Q: How can a nanobody grip a surface where oily side chains, which favor burial, lie among acidic ones, which favor water? The target is ABC-three component system middle component 6 from Acinetobacter baumannii.

Target sequence: MLILNESRPEISLYYLGALLIKLINEGDIHEIYLSELYILFNNTNPISFNRFMLVLDWLYIIGVIKTTVEGKILCTLKN

Starting nanobody: EVQLVESGGGLVQAGGSLRLSCVASGIDISRGVMAWYRQPPGNERDWVATIYRRLRSYADSVKGRFTVSRDNAKNTLYLQMNSLEPEDTATYYCWDNRNGIWGQGTLVTVSS

Backbone model:
């Protein structure tokens, strides 16, 4: 593993991805608009929109989320 | 015709309670992200609480004292504010993320 962003693992994409998965599970979120998910995450985990999109791209690559043509995020169930 | 109208603000002594309401017209607020923000006099608008389905989250400064809720039958968002402190003095706004709209605000003044 890993990630190394100046030895600050709390801001790494892996760490942020884990926090986002935790939010999705706590909220029992199966489907949500991208803007809504960003607001929910950013409220307690401040993050630029650009970095948030990188976290989403990571989760998409590993198969945790998918997207729809309507701009929704689909959560592919249990991690 | 689409609007959010806050009410329930007023003057209250420290330690007191208030319940704010935000009534939505022309939109259904039951399924999207809704939030409360507040703007203290002369300061920026600060996040207070967010509700989405069963998920609720709060700013650290209000956690344990404030509770956000939603009544789908009345299409109304609530903020129950307990143990109020003078630093809670602000204009409180509700926000609907899906439509990108704010209410007009309701003033809460907490006296010491």

A: Each candidate probes that by changing the parent sequence, the best design so far. All structures and binding effects here are computed predictions, with no experimental measurement behind them. Numbering runs sequentially along each chain rather than following an antibody scheme, and changes always belong to the binder.

Q: What does p.Arg54Lys do in the CDR2 loop?

A: It is predicted to be tolerated, with no clear gain, so the parent stays. Arginine only grazes target Gly27 and Asp28, while lysine rests against Gly27. Both are long and positive, which may make them interchangeable here.

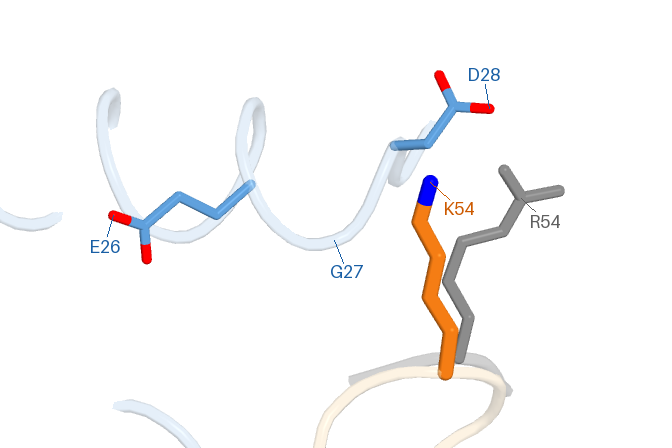
The p.Arg54Lys change beside target Glu26, Gly27 and Asp28, with the old side chain gray, the new one orange and target residues blue. Throughout, dashed lines are the polar contacts of just the one model drawn; only those that persist from model to model count as bonds in the text.

Q: And p.Gly32Asn/p.Tyr52Asn, spanning CDR1 and CDR2?

A: This candidate is predicted to bind far worse and cannot be placed reliably. Binder Gly32 hardly meets the target, but Tyr52 lies against target Ile29, Ile32 and Leu40 and hydrogen-bonds to the Glu31 backbone. Losing that ring is a plausible cause, though neither change is isolated.

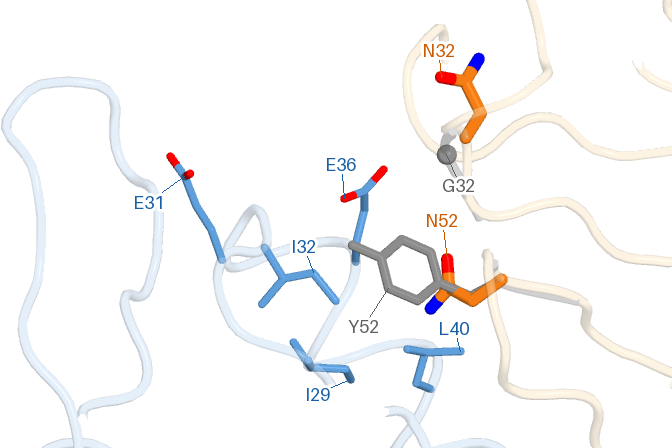
The p.Gly32Asn/p.Tyr52Asn candidate laid onto the parent's pose, near target Ile29, Ile32, Glu36 and Leu40.

Q: What about p.Val33Glu/p.Tyr52Asp?

A: The modelled interaction gets much weaker, with no dependable binding position. Binder Val33, in CDR1, normally contacts target Glu36 and Leu40. The pair would put negative charges beside an acid and a hydrophobic patch, probably a poor match for both.

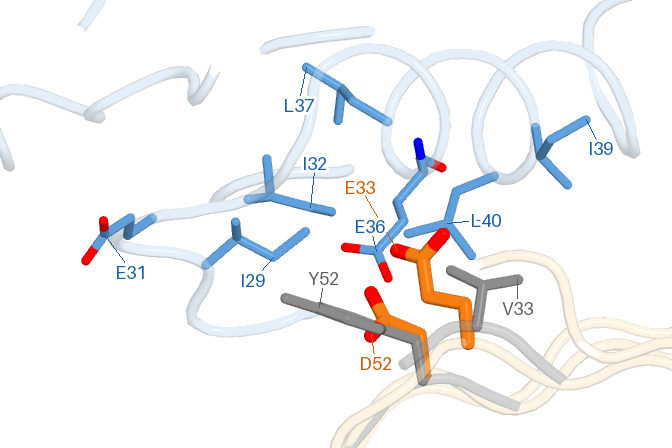
The p.Val33Glu/p.Tyr52Asp candidate laid onto the parent's pose, near target Ile32, Glu36 and Leu40.

Q: How does p.Asn97Glu fare in CDR3?

A: It is predicted to bind better and becomes the parent sequence. Asparagine only brushes target Ser35, Glu36 and Ile39, whereas the longer glutamate hydrogen-bonds to Ser35. That may outweigh the nearby like charge of Glu36 and a lost hydrogen bond between binder framework residue Trp47 and target Asn43.

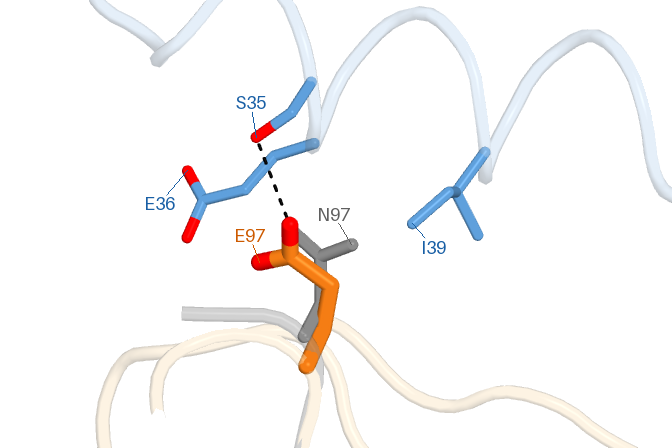
The p.Asn97Glu change with target Ser35, Glu36 and Ile39.

Q: What follows from p.Arg53His in CDR2?

A: The modelled interaction gets weaker. Arginine skims target Glu31, and histidine finds no lasting partner. Binder Trp95 leaves target Ile39, yet hydrogen bonds appear elsewhere, so the contacts offer no clear explanation.

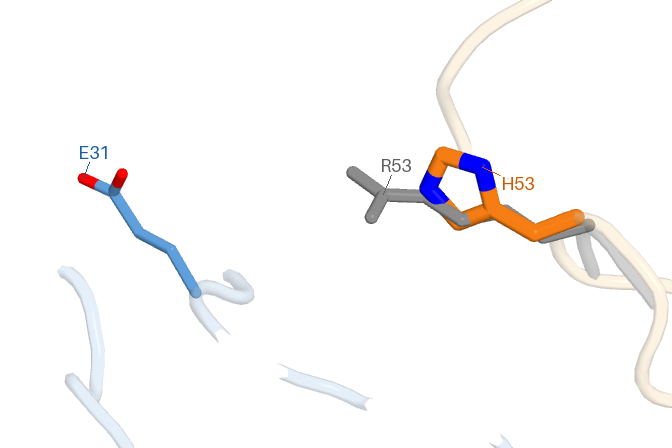
The p.Arg53His change with target Glu31.

Q: And p.Arg54Thr/p.Arg98Pro?

A: The pair is predicted to be highly damaging. Position 54 remains at the fringe, but binder Arg98, in CDR3, gives up its salt bridge to target Glu36, which proline merely touches. The lost charge pairing or proline's rigid backbone could be responsible, although threonine may contribute.

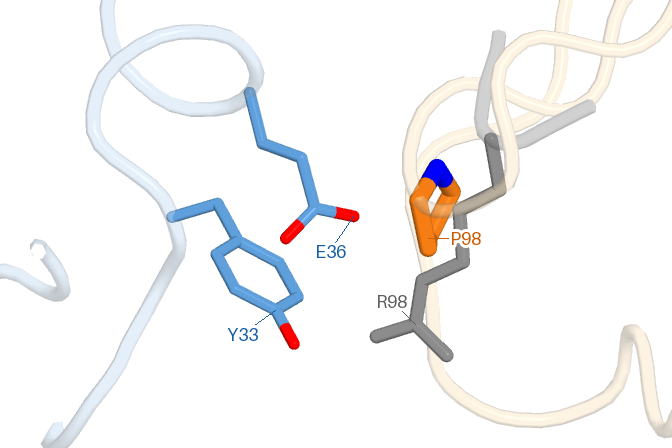
The p.Arg98Pro change with target Tyr33 and Glu36.

Q: What happens with p.Leu55Lys in CDR2?

A: It is predicted to bind far worse. Leucine sits against target Leu23, Glu26 and Gly27; lysine still meets Leu23 and Gly27 and forms a salt bridge with Glu26. That bridge presumably cannot repay the cost of drawing a charge out of water into a partly oily site.

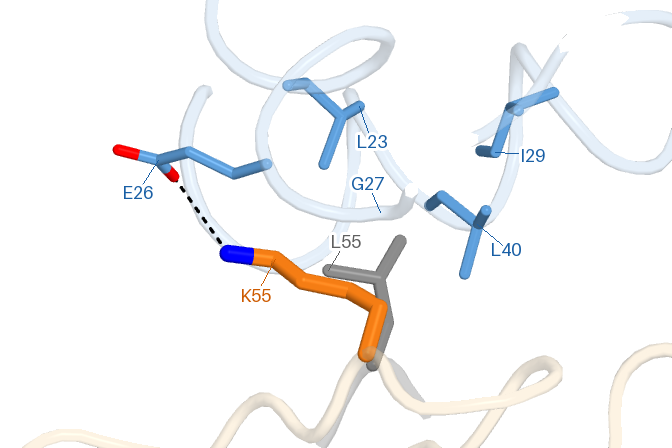
The p.Leu55Lys change with target Leu23, Glu26 and Gly27.

Q: How about p.Leu55Trp/p.Ser57Tyr, both in CDR2?

A: The modelled interaction gets much weaker, and no trustworthy arrangement emerges. Leucine fits against target Leu23, while serine barely reaches target Asn43 and Thr44. The large rings may crowd this area, but their separate effects are unknown.

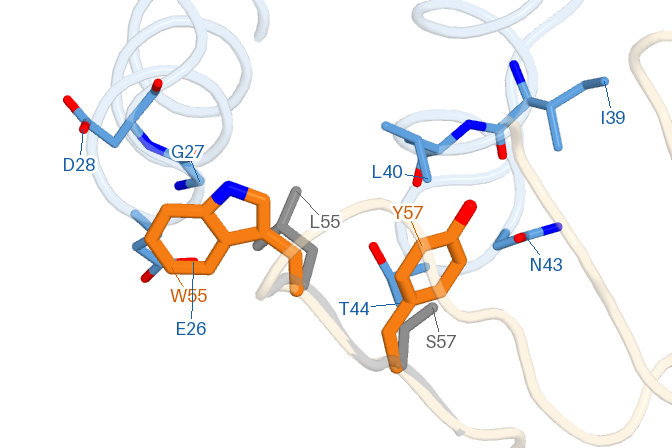
The p.Leu55Trp/p.Ser57Tyr candidate laid onto the parent's pose, near target Gly27, Leu40 and Asn43.

Q: What does p.Arg54Tyr do?

A: This candidate is predicted to bind worse. Arginine hovers by target Glu26, Gly27 and Asp28. With tyrosine the nanobody docks differently, the new residue meeting target Tyr60 and making a backbone hydrogen bond to Thr67. These contacts apparently do not compensate for leaving the earlier arrangement.

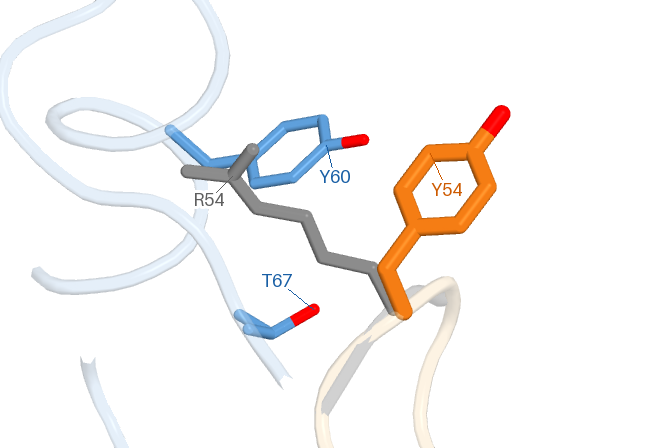
The p.Arg54Tyr change near target Tyr60 and Thr67, with the parent laid onto the new pose.

Q: And p.Tyr52Trp?

A: It is predicted to be severely damaging, leaving no reliable placement. Tyrosine nestles against target Ile29, Ile32 and Leu40. Because tryptophan is also aromatic, this single change suggests that the patch selects for size and shape, and perhaps for the hydroxyl.

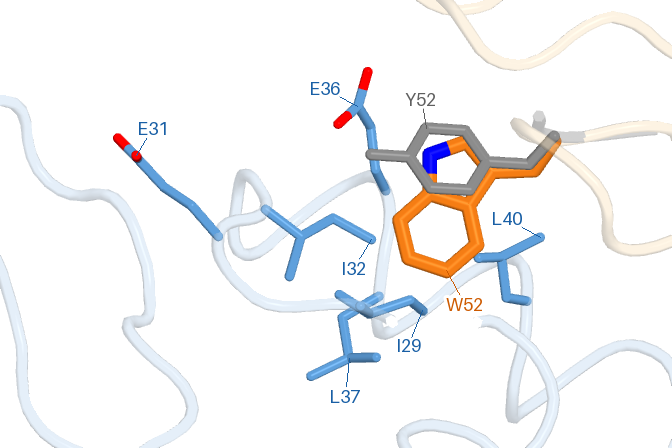
The p.Tyr52Trp candidate laid onto the parent's pose, near target Ile29, Ile32 and Leu40.

Q: What comes of p.Gly32Ser/p.Arg98Gly?

A: The nanobody is predicted to bind far worse, and its position becomes uncertain. Binder Gly32 only grazes target Glu36, while Arg98 pairs with its charge. Removing that arginine again accompanies a large loss, though again alongside another change.

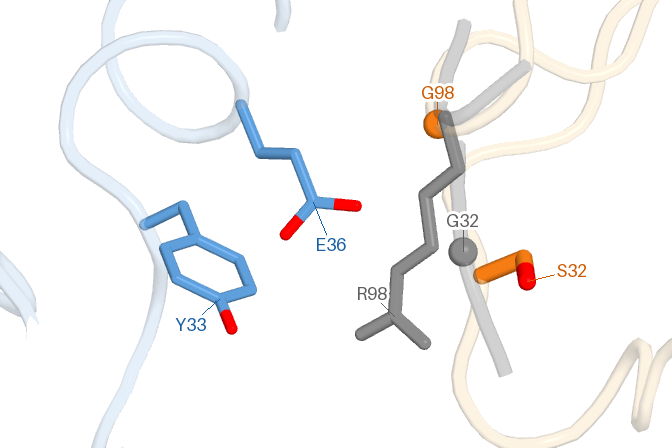
The p.Gly32Ser/p.Arg98Gly changes with target Tyr33 and Glu36.

Q: What about p.Arg53Gln/p.Ser57Gln?

A: The modelled interaction gets stronger, and both changes join Glu97 in the parent sequence. Position 53 stays marginal. Where serine scarcely reached the target, Gln57 lies against target Leu40 and hydrogen-bonds to its backbone and to Asn43. The longer amide looks like the source of the gain, but it is not tested alone.

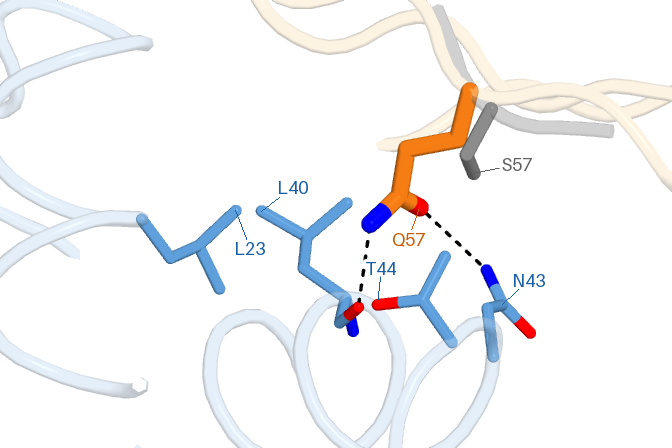
The p.Ser57Gln change with target Leu40, Asn43 and Thr44.

Q: How does p.Gln53Phe/p.Leu55Thr compare?

A: It is predicted to bind worse. Phenylalanine makes no stable contact where glutamine made faint ones. Threonine, shorter and more polar, loses leucine's close fit against target Leu23, Gly27 and Leu40, which seems the likelier cause.

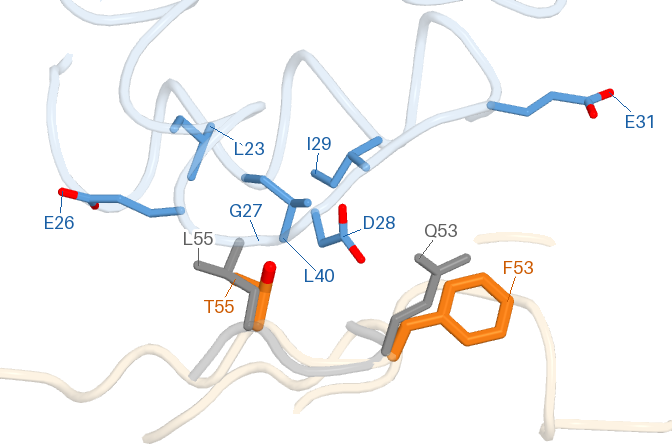
The p.Gln53Phe/p.Leu55Thr changes with target Leu23, Gly27, Glu31 and Leu40.

Q: And p.Tyr52Arg/p.Leu55Tyr?

A: Together they are predicted to be very damaging, with no convincing docked structure. The original residues jointly cover target Leu23, Ile29, Ile32 and Leu40. A charge at one position and extra bulk at the other probably disrupt that hydrophobic fit.

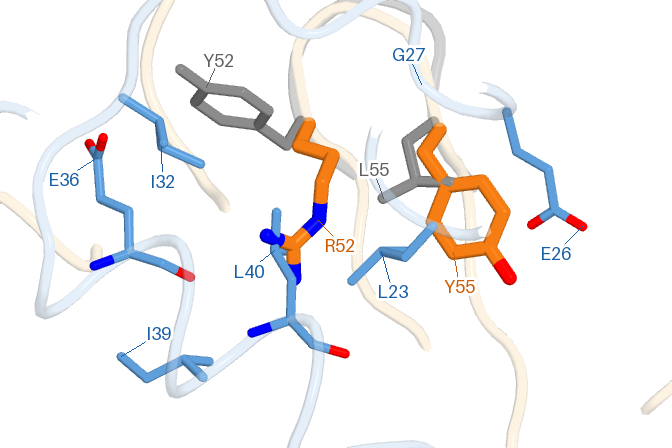
The p.Tyr52Arg/p.Leu55Tyr candidate laid onto the parent's pose, near target Leu23, Ile32 and Leu40.

Q: What does p.Gly32Arg/p.Trp95Lys do, across CDR1 and CDR3?

A: It is predicted to be advantageous, and both changes enter the parent sequence. Arginine, like glycine, only brushes target Glu36, and lysine loses tryptophan's contact with target Ile39. Elsewhere, binder Arg54 gains a backbone-to-backbone hydrogen bond with target Gly27. The changed residues' contacts do not explain the gain, though added positive charge may suit this acidic surface.

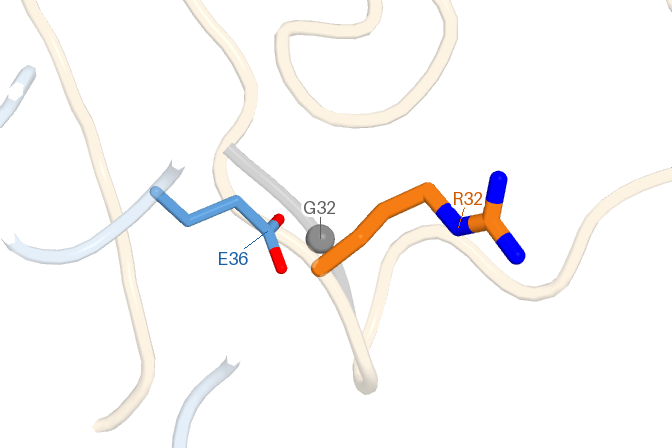
The p.Gly32Arg change with target Glu36.

Q: How about p.Gln57Trp/p.Glu97Trp?

A: The modelled interaction gets far weaker, without a credible placement, so the parent stays. Binder Gln57 hydrogen-bonds to target Leu40 and Asn43, and Glu97 now rests on target Ile39. Bulky rings probably cannot reproduce that fit, though either could be at fault.

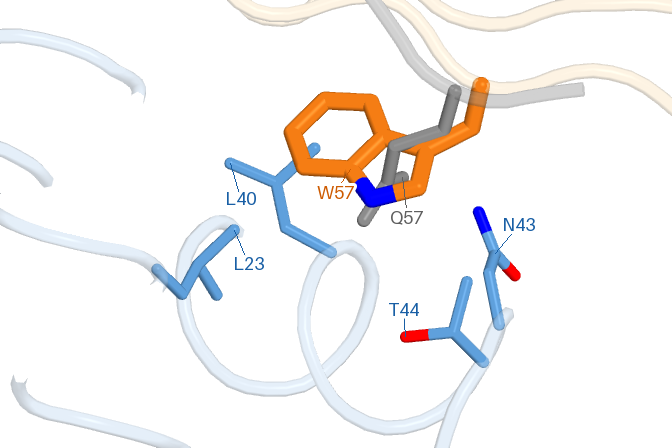
The p.Gln57Trp change with target Leu40, Asn43 and Thr44.

Q: Which design is best overall?

A: The one carrying p.Gly32Arg/p.Arg53Gln/p.Ser57Gln/p.Trp95Lys/p.Asn97Glu, which is predicted to bind far better than the start, with a confidently modelled interface.

Its sequence: EVQLVESGGGLVQAGGSLRLSCVASGIDISRRVMAWYRQPPGNERDWVATIYQRLRQYADSVKGRFTVSRDNAKNTLYLQMNSLEPEDTATYYCKDERNGIWGQGTLVTVSS

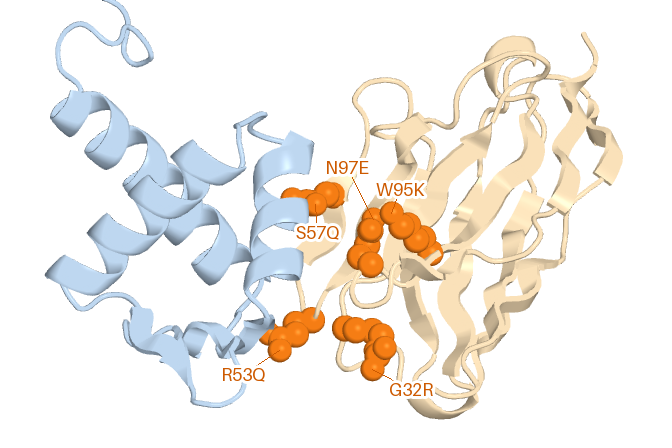
The final complex, with the target pale blue, the binder pale orange and side chains that differ from the start as orange spheres.

Q: What does this target want from a binder?

A: The predictions favor a closely fitted hydrophobic center in CDR2: tyrosine at 52 against target Ile29, Ile32 and Leu40, and leucine at 55 against target Leu23, Gly27 and Leu40, with binder Val33 also covering Leu40. Around it they favor polar partners. Binder Gln57 and Thr50 hydrogen-bond to target Asn43, binder Arg98 pairs with target Glu36, and a long positive side chain at 54 lies by target Asp28. Glutamate is preferred to asparagine at 97, while binder Arg32 and Lys95 are supported only as a pair.

The clearest things to avoid, from single changes, are tryptophan at 52 and lysine at 55, followed by histidine at 53 and tyrosine at 54. Paired changes also argue, less directly, against acids at 33 and 52, large rings at 55, 57 and 97, and removing the arginine at 98.